# Designing a minibinder against a Nostoc response regulator

The target is a response regulator from Nostoc, or possibly one domain of it.

Target sequence: MVVKKGVTQDSTNKLILVCDDVADNCFFFQTLLEIEGYEVEIVESGAAALVFLESKIPDLLLLNMMMPGMDGYEVARRIQNNPILQIQTQKC

Starting binder sequence: NPVGAEIKPYKAGDSFYVIVIGFPASYIEGNPEFRKFIRRMKRRLKREGLKNRRLARRLMRRLRRKFPEIYDVYLSLQKLALKLKEELEKALQ

In silico complex, binder last:
């Protein structure tokens, strides 16, 4: 039996997405942020960050500028141009 | 002094998030003693349970004492970014 009458905890927890290709960096940021009370998700490439953003929008994206392949500036440009990130309220 | 940190607001429909395009990897990679501490901390938390919040807080306090400039820079950047997001959301109301 599960009772969830309008009680959700998502509105009080900030979600932070960390994008960094070095696992030890991701561990440091995750540990730093989780002890401050944030919810943290990790992706290890710019491409993985873009896939993540198709399903969830974090409150903050911490983005390594210096990743091989797709750098942080390219990730930011693609976020700006990604039609999936545009809100469906524009349809009305 | 923070090196290369950029904070950019980004609108996603009716809400905001803030992208921090910045310096965490190169500053960490340029400090082998910091990286060594992180690896030791990671091994210890894996051994004792990754959800052991008391141990994680103790180890992070030790890390902050040894590397305050690295620790405080990243903590301040994320707090500033979240404050900026809150201010942008208020301005849209």
């Amino acid at each position: 039996m599960v009772v969830k009458k309008g009680v959700t905890q998502d509105s009080t927890n900030k979600l932070i997405l960390v994008c960094d290709d070095v696992a030890d960096n991701c561990f440091f940021f995750q540990t730093l942020l989780e002890i401050e009370g944030y919810e943290v998700e990790i992706v290890e490439s710019g491409a993985a960050a873009l896939v993540f953003l198709e399903s969830k929008i974090p409150d903050l994206l911490l983005l390594n500028m210096m990743m091989p392949g797709m750098d942080g500036y390219e990730v930011a440009r693609r976020i700006q141009n990604n039609p999936i990130l545009q809100i469906q309220t524009q349809k009305c | 002094n923070p090196v290369g940190a950029e904070i950019k607001p980004y609108k996603a429909g009716d809400s905001f998030y803030v992208i921090v395009i910045g310096f965490p990897a190169s500053y960490i990679e340029g400090n082998p003693e910091f990286r060594k501490f992180i690896r030791r901390m990671k091994r210890r938390l894996k051994r004792e349970g990754l959800k052991n919040r008391r141990l994680a807080r103790r180890l992070m306090r030790r890390l902050r004492r040894k590397f305050p400039e690295i620790y405080d820079v990243y903590l301040s950047l994320q707090k500033l970014a979240l404050k900026l997001k809150e201010e942008l959301e208020k301005a849209l109301q």

Every structure and binding effect described here is a computed prediction, and none is an experimental measurement.

## F16N

The binder's Phe16 sits in a loop and has no lasting contact with the target. Would F16N be a step backward in predicted binding?

No, it is a large step forward, and the variant becomes the running best. Asn16 makes no steady contact either, but the binder's Ile19 gains a backbone hydrogen bond to the target's Asp59, and its Lys79 gains a salt bridge to the target's Glu36. The benefit is probably indirect: asparagine suits turns and may help position the strand that follows.

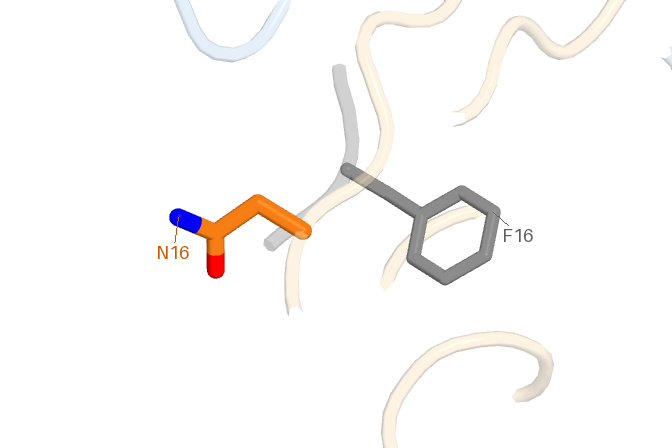
F16N with the old binder laid onto the new pose, old side chain gray and new one orange; target residues are blue in close-ups, but none is near enough here. Each close-up shows one of several predicted models, with close polar atoms joined by dashes; the discussion ignores those that don't recur across predictions.

## M60H

Met60, in the binder's third helix, lies against the target's Phe28, Thr31, Leu32 and Ile35. What is the predicted effect of M60H on binding?

Negative, and strongly so. His60 reaches the same residues and adds hydrogen bonds to Thr31 and the Leu32 backbone. But the pose shifts, the binder's Leu75 leaves the target's Leu32 and Glu36, and the Lys79 salt bridge breaks. A rigid, polar ring probably fits this greasy patch less well than flexible methionine.

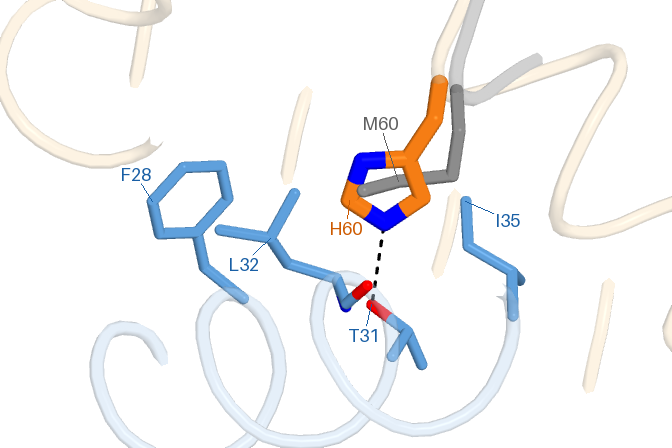
M60H with the target's Phe28, Thr31, Leu32 and Ile35.

## Y17N

Tyr17, in the binder's second strand, only grazes the target's Pro58 and Asp59. Would swapping the running best for the Y17N variant improve predicted binding?

No, it is a setback. Asn17 keeps just a faint contact with Asp59. The binder's Ala12 and Ile21 pick up the target's Ile57 and Leu62, respectively, but the Lys79 salt bridge is lost. Tyrosine favors strands more than asparagine does, so its role may be to steady the binder.

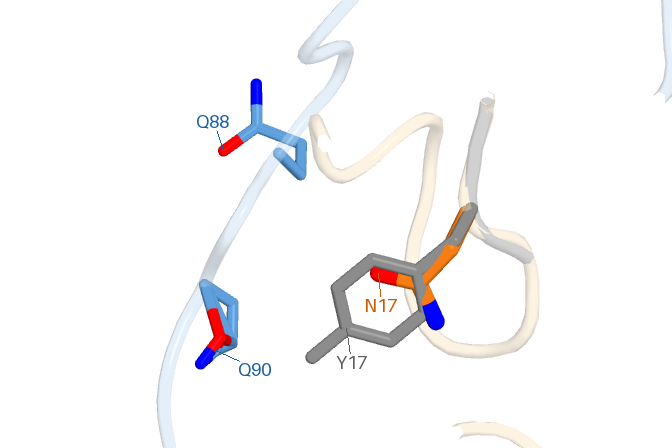
Y17N with the target's Gln88 and Gln90.

## A56M

Ala56, in the binder's third helix, brushes the target's Ile35. Does A56M improve complementarity in the modelled interface?

No, predicted binding worsens sharply. The variant cannot be placed on the target with confidence, so there are no new contacts to read. There may simply be too little room here for a long side chain.

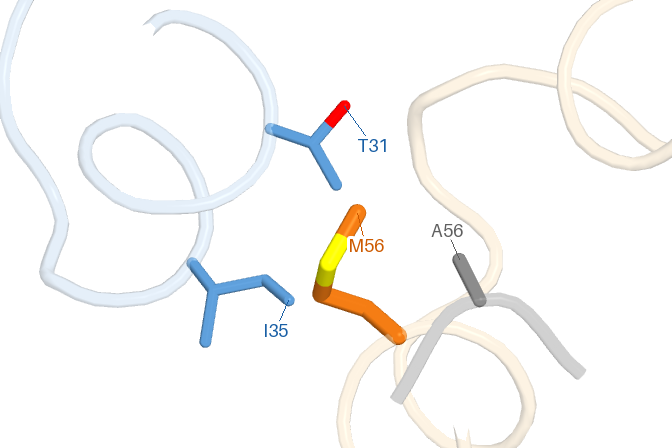
A56M laid onto the earlier design's pose, with the target's Thr31 and Ile35.

## L45I

Leu45, in the binder's second helix, makes glancing contact with the target's Phe27. Would L45I be a step backward for this binder?

Yes, predicted binding worsens greatly, and no reliable binding arrangement emerges. Isoleucine matches leucine in size and is similarly hydrophobic, and the one faint contact does not explain so large a loss.

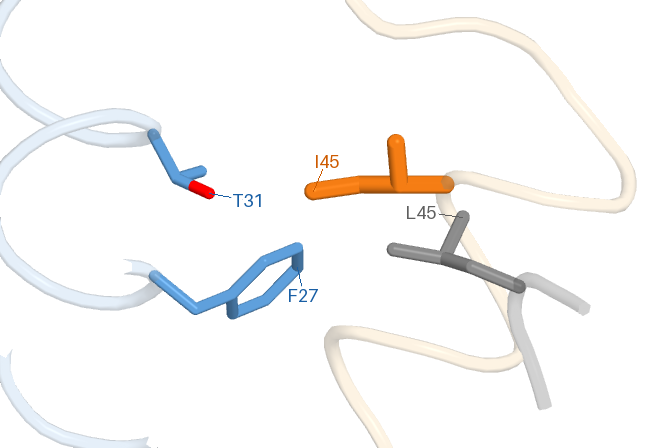
L45I with the target's Phe27 and Thr31.

## I38F

Ile38, also in the binder's second helix, rests against the target's Asp24 and Phe28. How is I38F expected to affect binding?

Negatively, by a wide margin. The position of the binder on the target becomes uncertain. Isoleucine already fills this spot, and a bulkier, rigid ring could push the two helices apart.

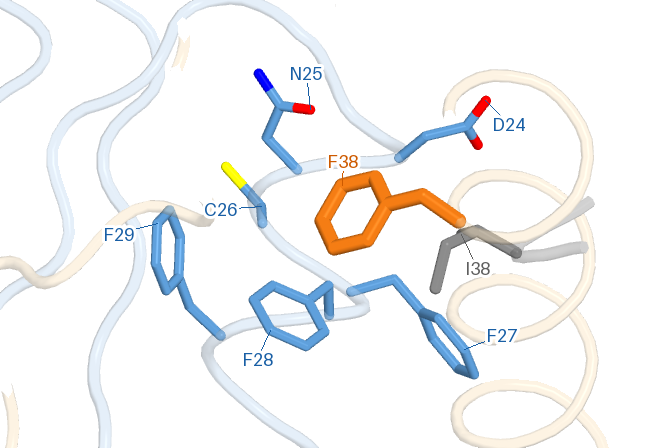
I38F laid onto the earlier design's pose, with the target's Asp24, Asn25, Cys26, Phe27, Phe28 and Phe29.

## Y74F

Tyr74, in the binder's fourth helix, meets the target's Phe28 and Phe29. Would trading the running best for the Y74F variant improve our predicted hit?

Yes, it is an improvement, and Y74F is carried forward. Phe74 keeps Phe29, though not Phe28. The binder's Ile21 gains contact with the target's Leu62, while its Leu75 loses the target's Leu32. The old hydroxyl made no hydrogen bond to the target, so removing it plausibly spares the cost of burying a polar group among hydrophobic ones.

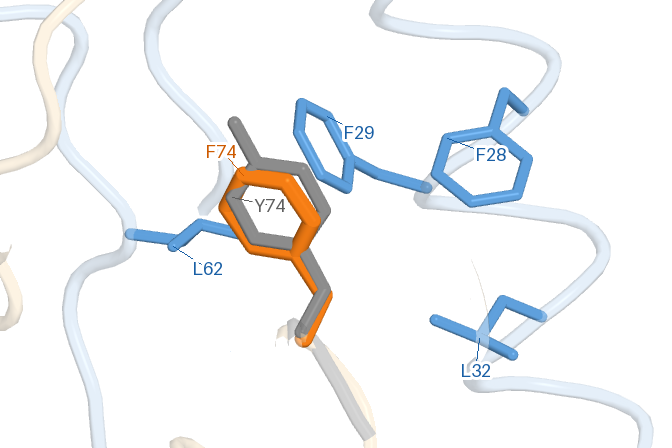
Y74F with the target's Phe28, Phe29, Leu32 and Leu62.

## Y71F

One helical turn away, the binder's Tyr71 leans on the target's Leu32. Does Y71F make the predicted interface more complementary?

No, computed binding worsens. Phe71 keeps Leu32 and adds the target's Phe28, but the binder's Ile70 loses its own contact with Phe28. The binder's Glu29 also comes near the target's Asp21, bringing two negative charges together. These rearrangements may outweigh the added contact, so removing a hydroxyl has to be judged site by site.

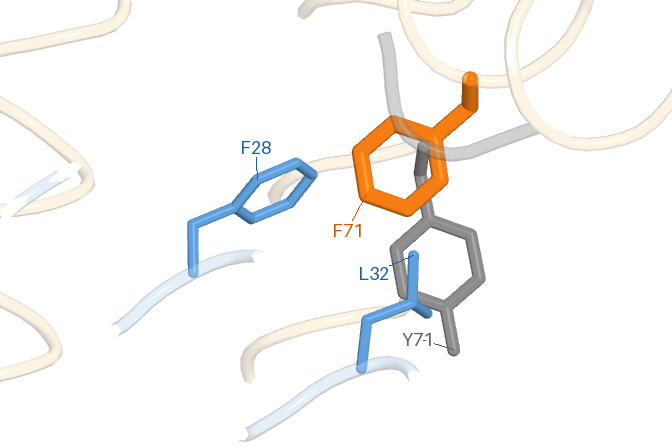
Y71F with the target's Phe28 and Leu32.

## Q78V

Gln78, in the binder's fourth helix, touches the target's Leu33, Tyr38 and Leu60, and hydrogen-bonds to Tyr38. Would Q78V be a step backward in the model?

No, predicted binding takes a step forward, and this variant becomes the running best. Val78 gives up the hydrogen bond but keeps all three neighbors, and the binder's Leu82 now reaches the target's Lys14. A compact hydrophobic side chain seems to suit this largely nonpolar pocket better than an amide does.

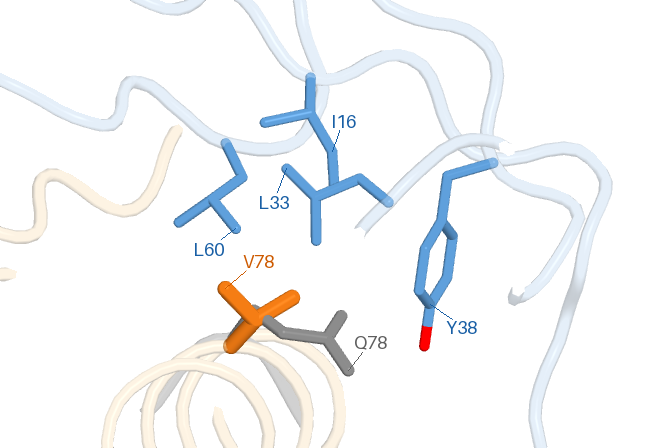
Q78V with the target's Ile16, Leu33, Tyr38 and Leu60.

## Y71I

The running best still has Tyr71 against the target's Leu32. What does Y71I do to predicted binding?

Weakens it. Ile71 contacts the target's Phe28 and Leu32, and the binder's Leu75 regains Leu32, but Ile70 loses Phe28 and the Lys79 salt bridge goes. Both substitutions at position 71 reach Phe28 at the expense of Ile70, which suggests that tyrosine keeps this stretch of helix better seated.

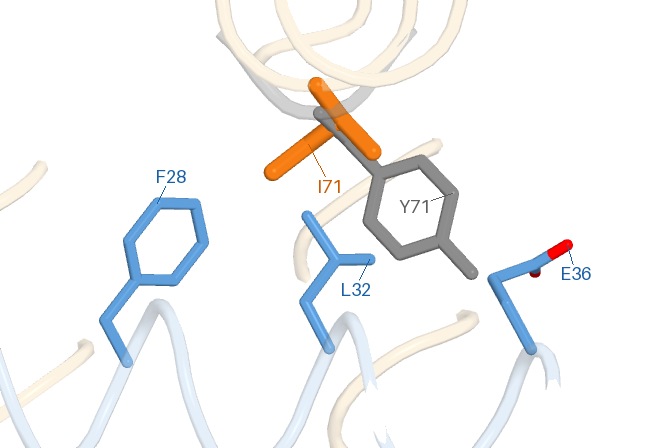
Y71I with the target's Phe28, Leu32 and Glu36.

## L75K

Leu75, in the binder's fourth helix, lies beside the target's acidic Glu36. Would replacing the running best with the L75K variant strengthen predicted binding?

No, it is a lateral change, and Leu75 stays. Lys75 forms a salt bridge with Glu36, but Lys79 loses its own. The binder's Tyr71 also gains a hydrogen bond to Glu36, and its Phe74 touches the target's Leu62, to no net benefit. One lysine has apparently just taken over the job of another.

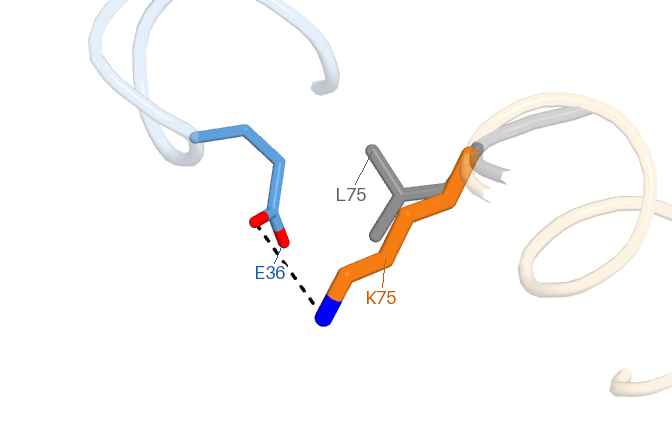
L75K with the target's Glu36.

## M41L

Met41, in the binder's second helix, rests on the target's Phe27. Does M41L improve the modelled fit between the two proteins?

No, predicted binding is essentially unchanged, and Met41 is kept. The shorter Leu41 only skims Phe27. Since loosening this contact costs so little, it probably contributes only modestly.

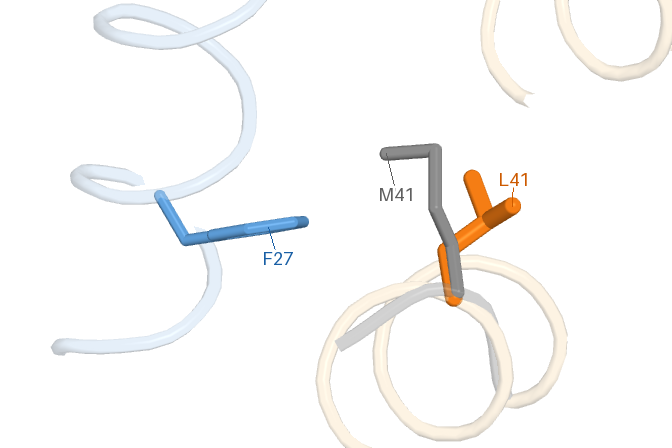
M41L with the target's Phe27.

## R57L

Arg57, in the binder's third helix, lies along the target's Ile35. Would R57L set predicted binding back?

No, it is more like standing still, and Arg57 remains. Leu57 keeps the contact with Ile35. Arginine's hydrocarbon stem presumably offers much the same surface as leucine, with its charge doing little for binding.

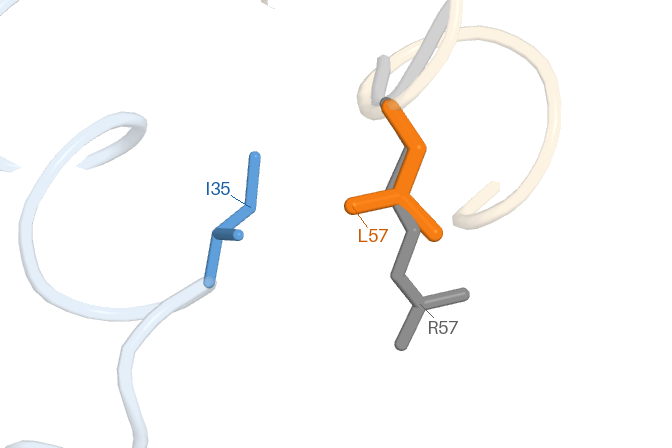
R57L with the target's Ile35.

## L45V

In the current running best, the binder's Leu45 sits against the target's Phe27. What is the computed effect of L45V on binding?

Neutral, so Leu45 stays. Val45 still contacts Phe27. Valine and isoleucine both branch close to the backbone, so branching alone cannot account for the L45I result. The two were tried in different versions of the binder, and the contacts leave their contrast unexplained.

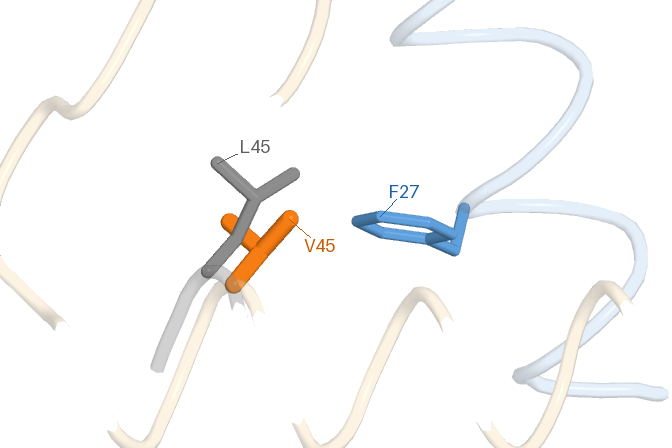
L45V with the target's Phe27.

## I21N

Ile21, in the binder's second strand, nestles against the target's Leu60 and Leu62, and its backbone hydrogen-bonds to the target's Leu61 and Leu63. Would switching to the I21N variant improve our predicted hit?

No, it is a major setback. Asn21 instead touches the target's Leu63 and Gly72, and those backbone bonds are gone. The binder's Ile19 loses its backbone bonds to the target's Asp59 and Leu61, along with its contact with Leu60. The binder's Val18 now pairs with Asp59, and its Tyr17 meets the target's Ile57 and Asp59. The strand appears to slip out of register without its hydrophobic anchor.

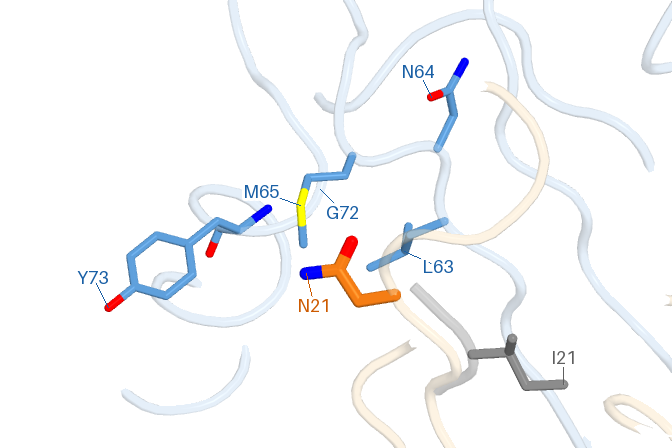
I21N with the old binder laid onto the new pose, showing the target's Leu63, Asn64, Met65, Gly72 and Tyr73.

## V78W

The binder's Val78 sits among the target's Leu33, Tyr38 and Leu60. Does V78W improve predicted complementarity there?

No, modelled binding worsens. Trp78 keeps Leu33 but trades Tyr38 and Leu60 for the target's Leu32 and Leu62, and the Lys79 salt bridge is lost. The large ring probably cannot fit where valine does and turns elsewhere, disturbing the helix.

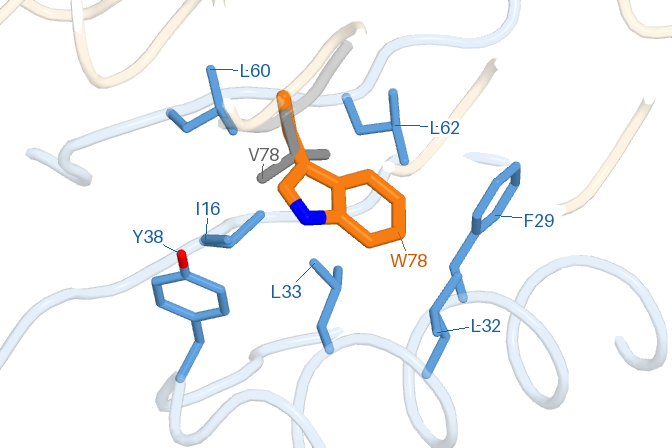
V78W with the target's Ile16, Phe29, Leu32, Leu33, Tyr38, Leu60 and Leu62.

## The final design

The best design overall carries F16N, Y74F and Q78V. It is predicted to bind far better than the starting design, with a confidently modelled interface.

Final binder sequence: NPVGAEIKPYKAGDSNYVIVIGFPASYIEGNPEFRKFIRRMKRRLKREGLKNRRLARRLMRRLRRKFPEIYDVFLSLVKLALKLKEELEKALQ

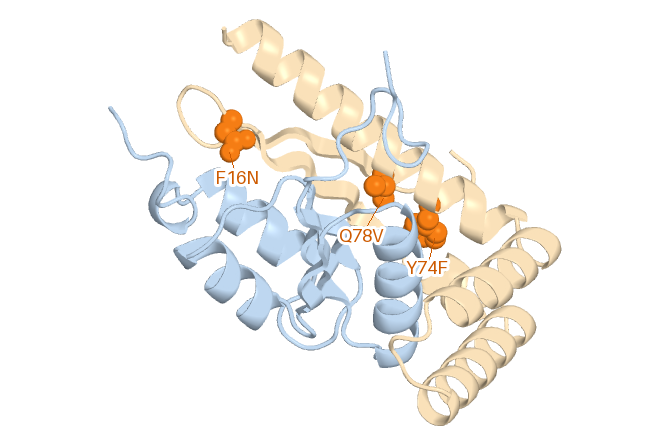
The final complex, with the target pale blue, the binder pale orange and the side chains that differ from the start as orange spheres.

## What this target wants from a binder

The predictions favor a binder that pairs a strand with the target's backbone. Binder residues Ile19, Ile21 and Phe23 hydrogen-bond along the target's Asp59, Leu61, Leu63 and Met65, with a hydrophobic side chain at position 21 covering the target's Leu60 and Leu62. Just before this stretch, asparagine is preferred to phenylalanine at loop position 16, and tyrosine to asparagine at 17.

They also favor closely fitted hydrophobic side chains over the target helix that carries Phe28, Phe29, Leu32, Leu33 and Ile35. On the binder, that means isoleucine at 38, methionine at 60, phenylalanine at 74 and compact valine at 78, with tyrosine retained at 71. The binder's Lys42, Lys79 and Lys85 add salt bridges to the target's Asp24, Glu36 and Asp59, respectively, though another lysine beside Glu36 brings no gain.

Binder positions 41, 57 and 75 tolerate the substitutions tried, while 45 accepts valine but fares badly with isoleucine. The predictions argue against extra bulk at 38, 56 and 78, and against polar replacements for the hydrophobic anchors at 21 and 60, even when, as at 60, they bring new hydrogen bonds.